User: The target is a DUF1292 domain-containing protein from Clostridiaceae.

Target sequence: MKDKIYSFRNENGDLLSYIVKEQLSVNSNDYIIMTPEKNKSKIEVYKYNYDEDNEALELVDDEKTIKMLKTISKVM

Starting minibinder sequence: GDEFIEALEEFIEELEEKIEEAEEDEKVKVDVDEFEDIGELEEDFFSVPLSIIFIFFEFMLEQNEEGGYSNISKKSARRLLKFARHLLKKARRR

Backbone model:
Amino acid sequence: MKDKIYSFRNENGDLLSYIVKEQLSVNSNDYIIMTPEKNKSKIEVYKYNYDEDNEALELVDDEKTIKMLKTISKVM
Amino acid sequence: GDEFIEALEEFIEELEEKIEEAEEDEKVKVDVDEFEDIGELEEDFFSVPLSIIFIFFEFMLEQNEEGGYSNISKKSARRLLKFARHLLKKARRR
Repeated sequence: MKDKIYSFRNENGDLLSYIVKEQLSVNSNDYIIMTPEKNKSKIEVYKYNYDEDNEALELVDDEKTIKMLKTISKVM
Repeated sequence: GDEFIEALEEFIEELEEKIEEAEEDEKVKVDVDEFEDIGELEEDFFSVPLSIIFIFFEFMLEQNEEGGYSNISKKSARRLLKFARHLLKKARRR
């Protein structure tokens, strides 16, 4: 499967480019696993939950959560 | 009218109709280019977190895409609808 590059601009106008590797749904949370195009060894995991009153996107850096996701993920 | 708001309203209306018409085990057909185009209409609207959530849904749609249309579960369609409604709510407050 060919990796697609996803790009967007931050508040400073900088172009950020990522490759999305995997999408996981665990315990009512969605996780997206991406790598910066320029540094494919760096894996970033983001968590999105569907709280109607809170739109929250969170970088996952918690060791327990990362360990759990590694048991499920095909790319970690 | 605001072109971004109009595109969101149209996308939401179409998606609502398709969700209502589909049986629970039927796939909901979503125009992938239509969704992707919404993200291009007003780039400064999208903060970094909002952009990543948008990419999440783009990826979901593309993984299920055949011939420009994504065939997703009713559950996934409801998730997408919730996000689109959130975008519309934010857009109207600006």

Model: All structures and outcomes here come from prediction, and none from measurement.

User: What happens with p.Phe57Tyr, p.Met60Val and p.Arg79Trp in the binder?

Model: This variant ranks far lower than the start, which remains the working design. Originally, binder Arg79 forms a salt bridge with target Asp30 and rests against target Tyr50, binder Met60 grazes target Gln23, and binder Phe57 has no lasting contact. The variant cannot be placed reliably on the target. Losing the positive charge may matter, but the replacements cannot be judged separately.

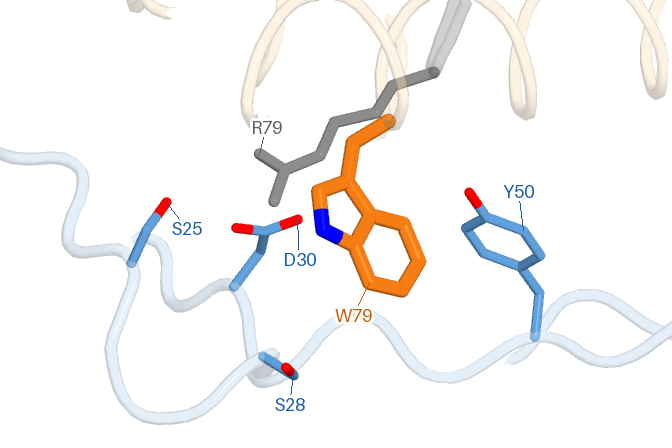
Binder p.Arg79Trp is shown with the old side chain gray, the new one orange, and target residues, including Asp30 and Tyr50, blue. The close-ups each come from a single predicted structure, whose polar contacts are dashed; some don't hold up in repeat predictions, and the text doesn't count them.

User: What about p.Glu62Asp?

Model: It is predicted to bind better and becomes the working design. In binder helix 3, the shorter acid keeps the salt bridge to target Lys4 and the hydrogen bond to target Tyr6, though it stops packing against that lysine. The backbone of binder Phe56 gains a hydrogen bond to target Gln23. Aspartate may hold the same partners with less flexibility to give up.

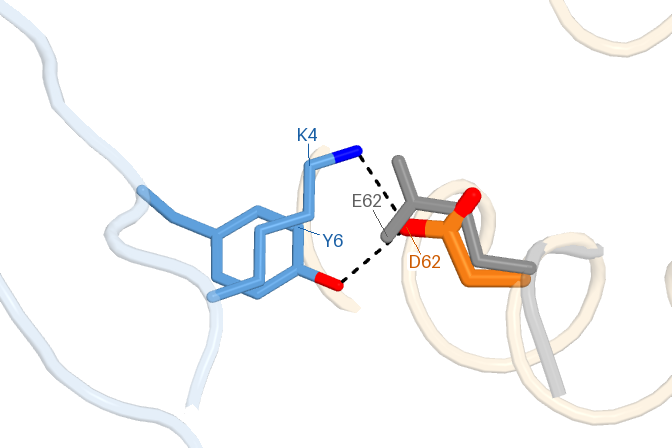
Binder p.Glu62Asp appears beside target Lys4 and Tyr6.

User: How do p.Gln63Glu and p.Arg79Lys fare together?

Model: Computed binding goes down, so the pair is dropped. In binder helix 4, Lys79 trades arginine's packing against target Tyr50 for a backbone hydrogen bond to it and a salt bridge with target Asp30. Binder position 63 has no stable contact in either form. Elsewhere, the hydrogen bond to target Gln23 disappears and binder Phe57 leaves target Tyr48, losses that may outweigh the gains.

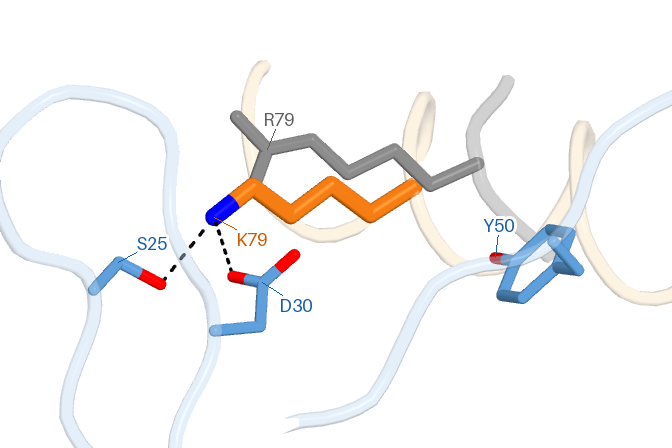
Binder p.Arg79Lys is drawn with target Ser25, Asp30 and Tyr50.

User: And p.Glu58Trp with p.Arg79Met?

Model: The variant underperforms in silico by a wide margin and is set aside. In the working design, binder Glu58 lies against target Tyr6 and binder Arg79 against target Tyr50. With both charged side chains made hydrophobic, no trustworthy complex emerges, and either replacement could be responsible.

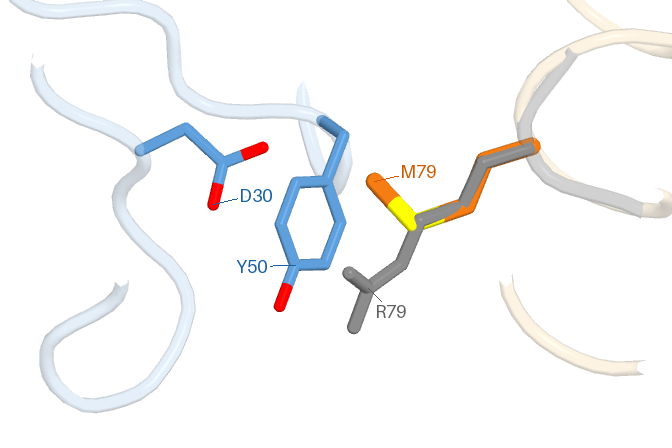
Binder p.Arg79Met is overlaid on the earlier pose, with target Asp30 and Tyr50.

User: What does p.Gln63Glu do alone?

Model: It ranks far worse, and the working design stands. Position 63 in binder helix 3 still has no regular partner, yet binder Ile52 loses target Tyr46, and binder Phe56 loses its packing with target Asp30 and its hydrogen bond to target Gln23. Added negative charge may be awkward near this acidic target. The milder decline when p.Arg79Lys accompanies it suggests that the lysine partly compensates.

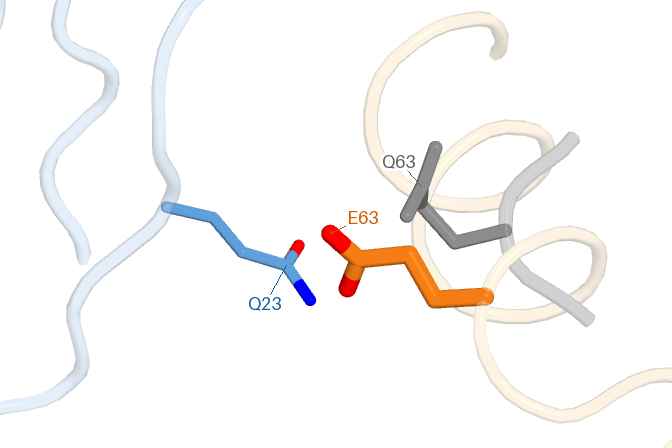
Binder p.Gln63Glu is shown with target Gln23.

User: What comes of combining p.Asp2Ser, p.Phe56Ile and p.Gln63Glu?

Model: Computed binding goes up, and all three enter the working design. In helix 3, binder Phe56 lies against target Gln23, Asp30 and Ile32, whereas Ile56 meets target Ile32 and Tyr48, a more hydrophobic setting that plausibly suits a branched aliphatic side chain. Binder Ile53, Arg79 and Lys82 also gain contacts with target Tyr50.

Binder position 2, in a loop, stays out of the interface, and binder Glu63 only brushes target Met1. Ile56 is a tempting explanation, but it is not isolated, and removing an acid at position 2 could offset adding one at 63.

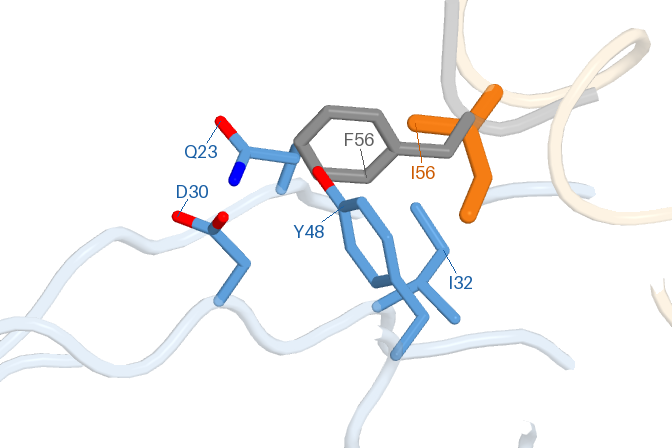
Binder p.Phe56Ile appears among target Gln23, Asp30, Ile32 and Tyr48.

User: How about p.Asp37Asn with p.Arg79Lys?

Model: This pair outperforms the working design in silico and is carried forward. Binder Lys79 keeps the salt bridge to target Asp30 and the backbone hydrogen bond to target Tyr50 that arginine makes at this stage, and adds a hydrogen bond to target Ser25. Binder Lys82 gains one to the backbone of target Tyr50. Lysine may fit this polar patch more neatly. Binder position 37, in helix 2, has no persistent contact either way, though losing its charge could also contribute.

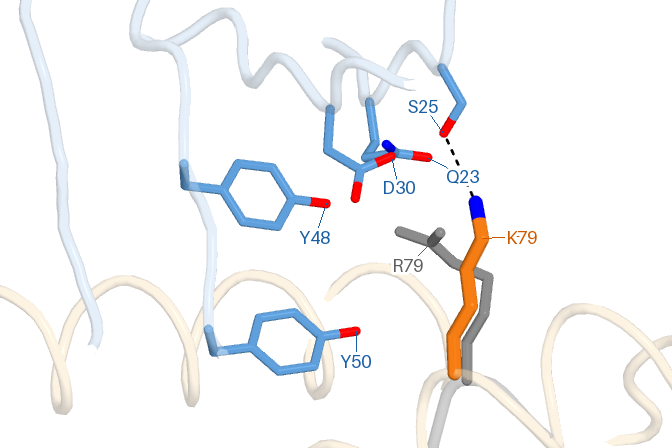
Binder p.Arg79Lys is shown with target residues including Ser25, Asp30 and Tyr50.

User: What is the effect of p.Leu50Pro and p.Lys89Arg?

Model: The variant is predicted to bind far worse and is discarded. Beforehand, binder Leu50 leans on target Glu55, and binder Lys89 forms salt bridges with target Glu52 and Asp53. Afterwards, the binder's placement is too uncertain to describe. Proline lacks a backbone amide hydrogen and might distort the start of helix 3 next to binder Pro49, although this pair does not isolate it.

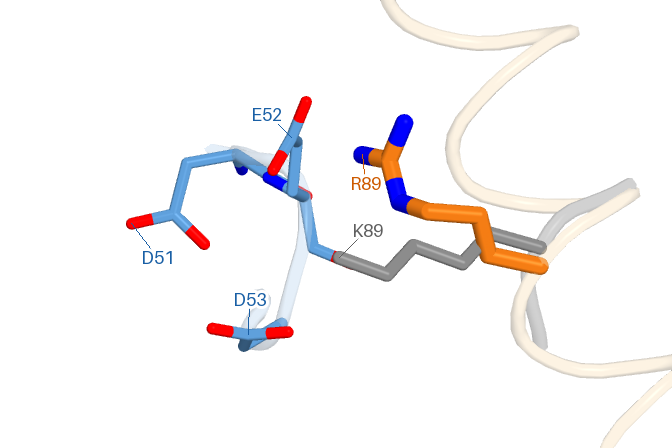
Binder p.Lys89Arg is overlaid on the earlier pose, with target Asp51, Glu52 and Asp53.

User: And p.Glu58Leu by itself?

Model: Computed binding goes down sharply, so binder Glu58 stays. This helix 3 glutamate packs against target Tyr6, while the leucine variant yields no dependable arrangement. Leucine could in principle cover an aromatic ring too, so the result suggests that glutamate's charge or shape matters beyond that packing.

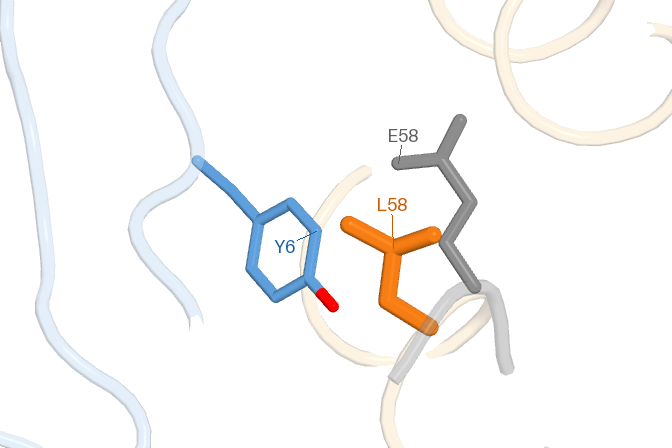
Binder p.Glu58Leu is drawn with target Tyr6.

User: Where does p.Glu42Tyr land?

Model: It ranks lower and is not kept. Neither side chain at this binder loop position holds on to the target. Binder Glu58 gains a salt bridge with target Lys4, but binder Val48 leaves target Phe8 and Asn10, and binder Leu50 leaves target Glu55. The effect seems indirect, and the contacts do not reveal its cause.

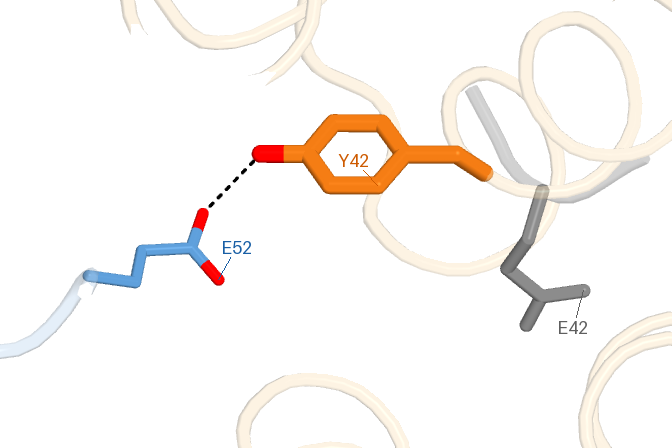
Binder p.Glu42Tyr appears with target Glu52, the old binder superimposed on the new pose.

User: What follows from p.Ser47Gly plus p.Lys89Arg?

Model: This variant ranks far worse, and neither replacement is adopted. Binder Ser47, in the loop before helix 3, skims target Glu55, while binder Lys89 pairs with target Glu52 and Asp53. Neither new residue maintains a contact. The binder shifts, and its Val48 and Leu50 lose their packing. Glycine may loosen the loop, but its share is uncertain.

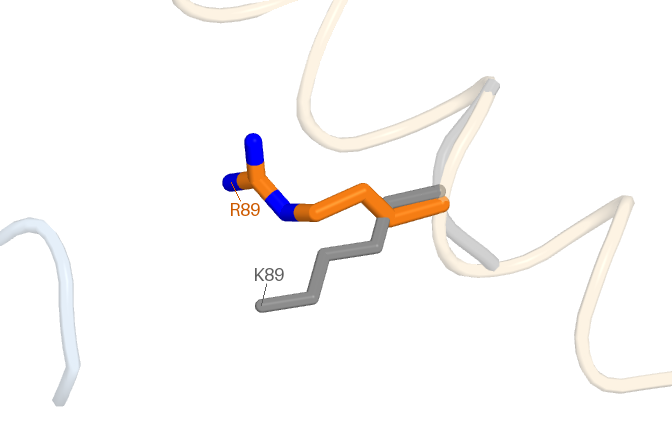
Binder p.Lys89Arg is shown with the old binder superimposed on the new pose and no target residue near enough to draw.

User: How does the design respond to p.Ile53Val, p.Glu58Lys and p.Asp62Glu?

Model: It underperforms heavily in silico, so all three are left behind. In the working design's helix 3, Ile53 touches target Tyr48 and Tyr50, Glu58 touches target Tyr6, and Asp62 bonds with target Lys4 and Tyr6. The variant has no credible docked position. Charge reversal at binder position 58 is a reasonable suspect given the leucine result, but the smaller valine and longer acid may contribute.

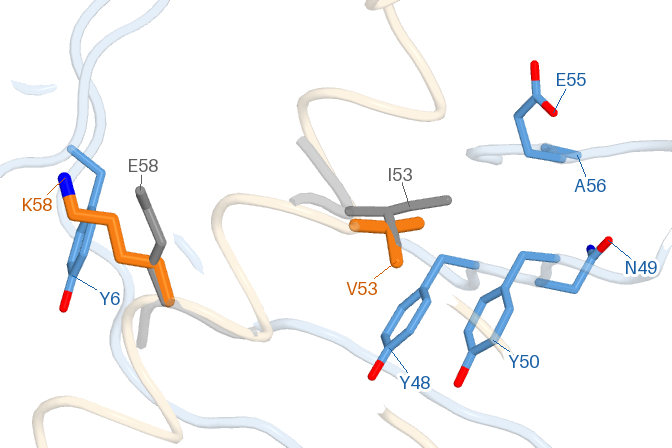
Binder p.Ile53Val and p.Glu58Lys are overlaid on the earlier pose, with target residues including Tyr6, Tyr48 and Tyr50.

User: What about p.Asp33Glu, p.Asp44Glu and p.Asn71Tyr?

Model: Together they rank far lower, leaving the working design unchanged. These binder positions lie in helix 2, a loop and strand 2, respectively, and none engages the target consistently before or after. The binder nevertheless moves, losing the packing of its Val48 and Leu50. The contacts do not explain why.

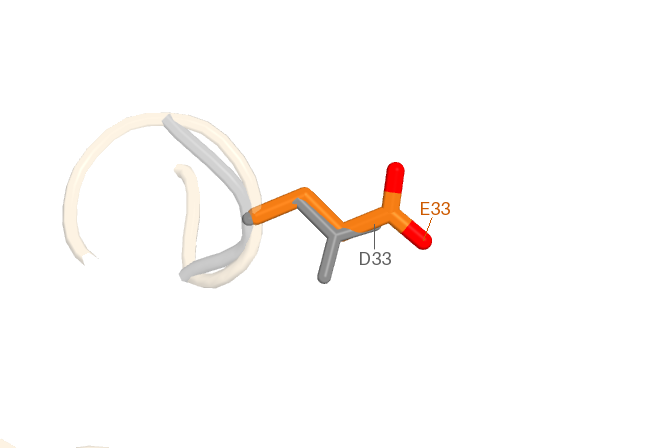
Binder p.Asp33Glu is shown with the old binder superimposed on the new pose and no target residue within drawing range.

User: And p.Ser76Asn with p.Lys89Arg?

Model: Computed binding is about the same, and the working design is retained. In binder helix 4, position 76 has no steady partner in either form. Binder Arg89 still lies against target Glu52 but lacks lysine's salt bridges to target Glu52 and Asp53. Those bridges therefore seem dispensable, which points toward proline and glycine as the likelier problems in the earlier variants containing this arginine.

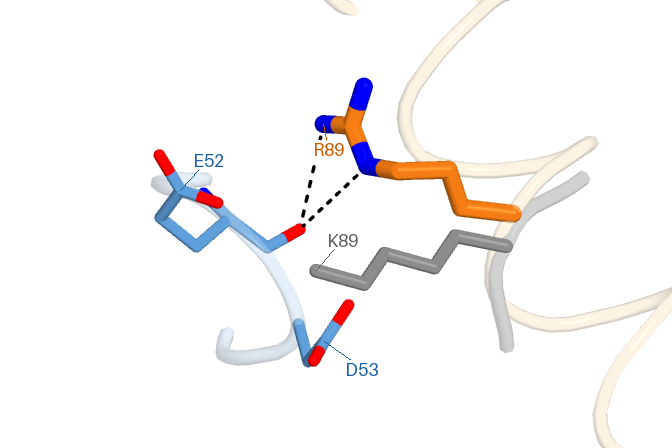
Binder p.Lys89Arg appears beside target Glu52 and Asp53.

User: What does p.His86Ile do?

Model: It is predicted to bind much worse, so histidine remains. From helix 4, binder His86 nestles against target Tyr50, Asp51 and Asn54, hydrogen bonding to target Glu55 and the backbone of target Asp51. Isoleucine keeps only the tyrosine contact, and binder Val48 and Ser51 come away from target Phe8. This polar turn of the target appears to need hydrogen bonds that an aliphatic side chain cannot supply.

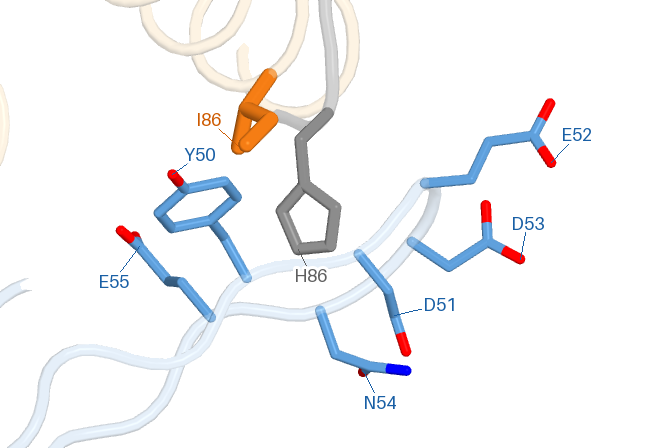
Binder p.His86Ile is shown with target residues Tyr50 through Glu55.

User: How do p.Asp62Glu and p.Arg93Ser compare?

Model: The variant ranks roughly level with the working design and does not replace it. Binder Glu62 keeps the salt bridge to target Lys4 but loses the packing there and the hydrogen bond to target Tyr6. In helix 4, binder Ser93 gives up arginine's salt bridge with target Asp53. Binder Val48 and Ser51 also leave target Phe8, so that loss is not always costly. New packing of binder Ser51 and Ile52 against target Tyr6 may compensate.

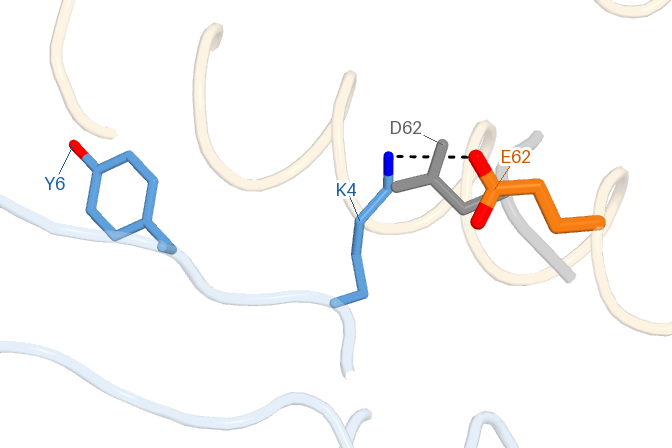
Binder p.Asp62Glu is drawn with target Lys4 and Tyr6.

User: Which design is best overall, and what does this target want?

Model: The best carries p.Asp2Ser, p.Asp37Asn, p.Phe56Ile, p.Glu62Asp, p.Gln63Glu and p.Arg79Lys. It ranks far higher than the start, and its interface is predicted with confidence.

Final sequence: GSEFIEALEEFIEELEEKIEEAEEDEKVKVDVDEFENIGELEEDFFSVPLSIIFIIFEFMLDENEEGGYSNISKKSARKLLKFARHLLKKARRR

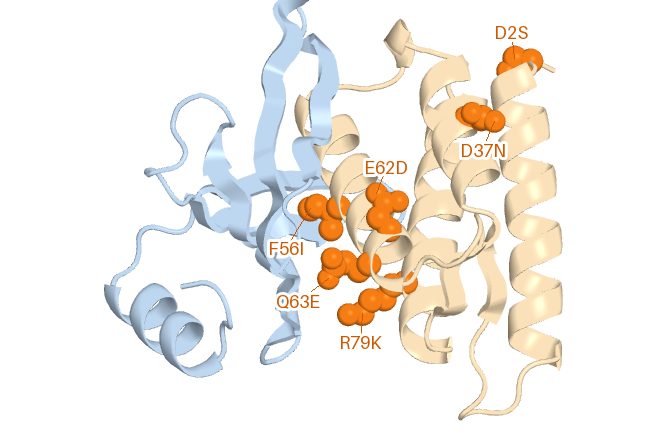
The whole final complex shows the target in pale blue and the binder in pale orange, with side chains that differ from the start as orange spheres.

The predictions favor a hydrophobic face on binder helix 3 covering the target's strands. Binder Val48, Ile52 and Ile55 gather around target Phe8, and binder Phe59 meets target Tyr6 and Val20. Binder Ile53, Ile56 and Phe57 cover the patch formed by target Ile32, Tyr48 and Tyr50. Near target Lys4 and Tyr6, the preferred binder residues are acidic: glutamate at 58 and the shorter aspartate at 62.

On binder helix 4, they favor polar partners for the target's acidic edge: lysine at 79 facing target Ser25 and Asp30, lysine at 82 reaching the backbone of target Tyr50, and a hydrogen-bonding histidine at 86. The salt bridges from binder Lys89 and Arg93 appear less important.

The clearest things to avoid in these predictions are aliphatic replacements for binder Glu58 and His86. Evidence from combined replacements also cautions against hydrophobic residues at binder position 79 and against new proline or glycine near the start of helix 3. Even positions outside the interface can lower computed binding, and their effects may depend on the replacements that accompany them.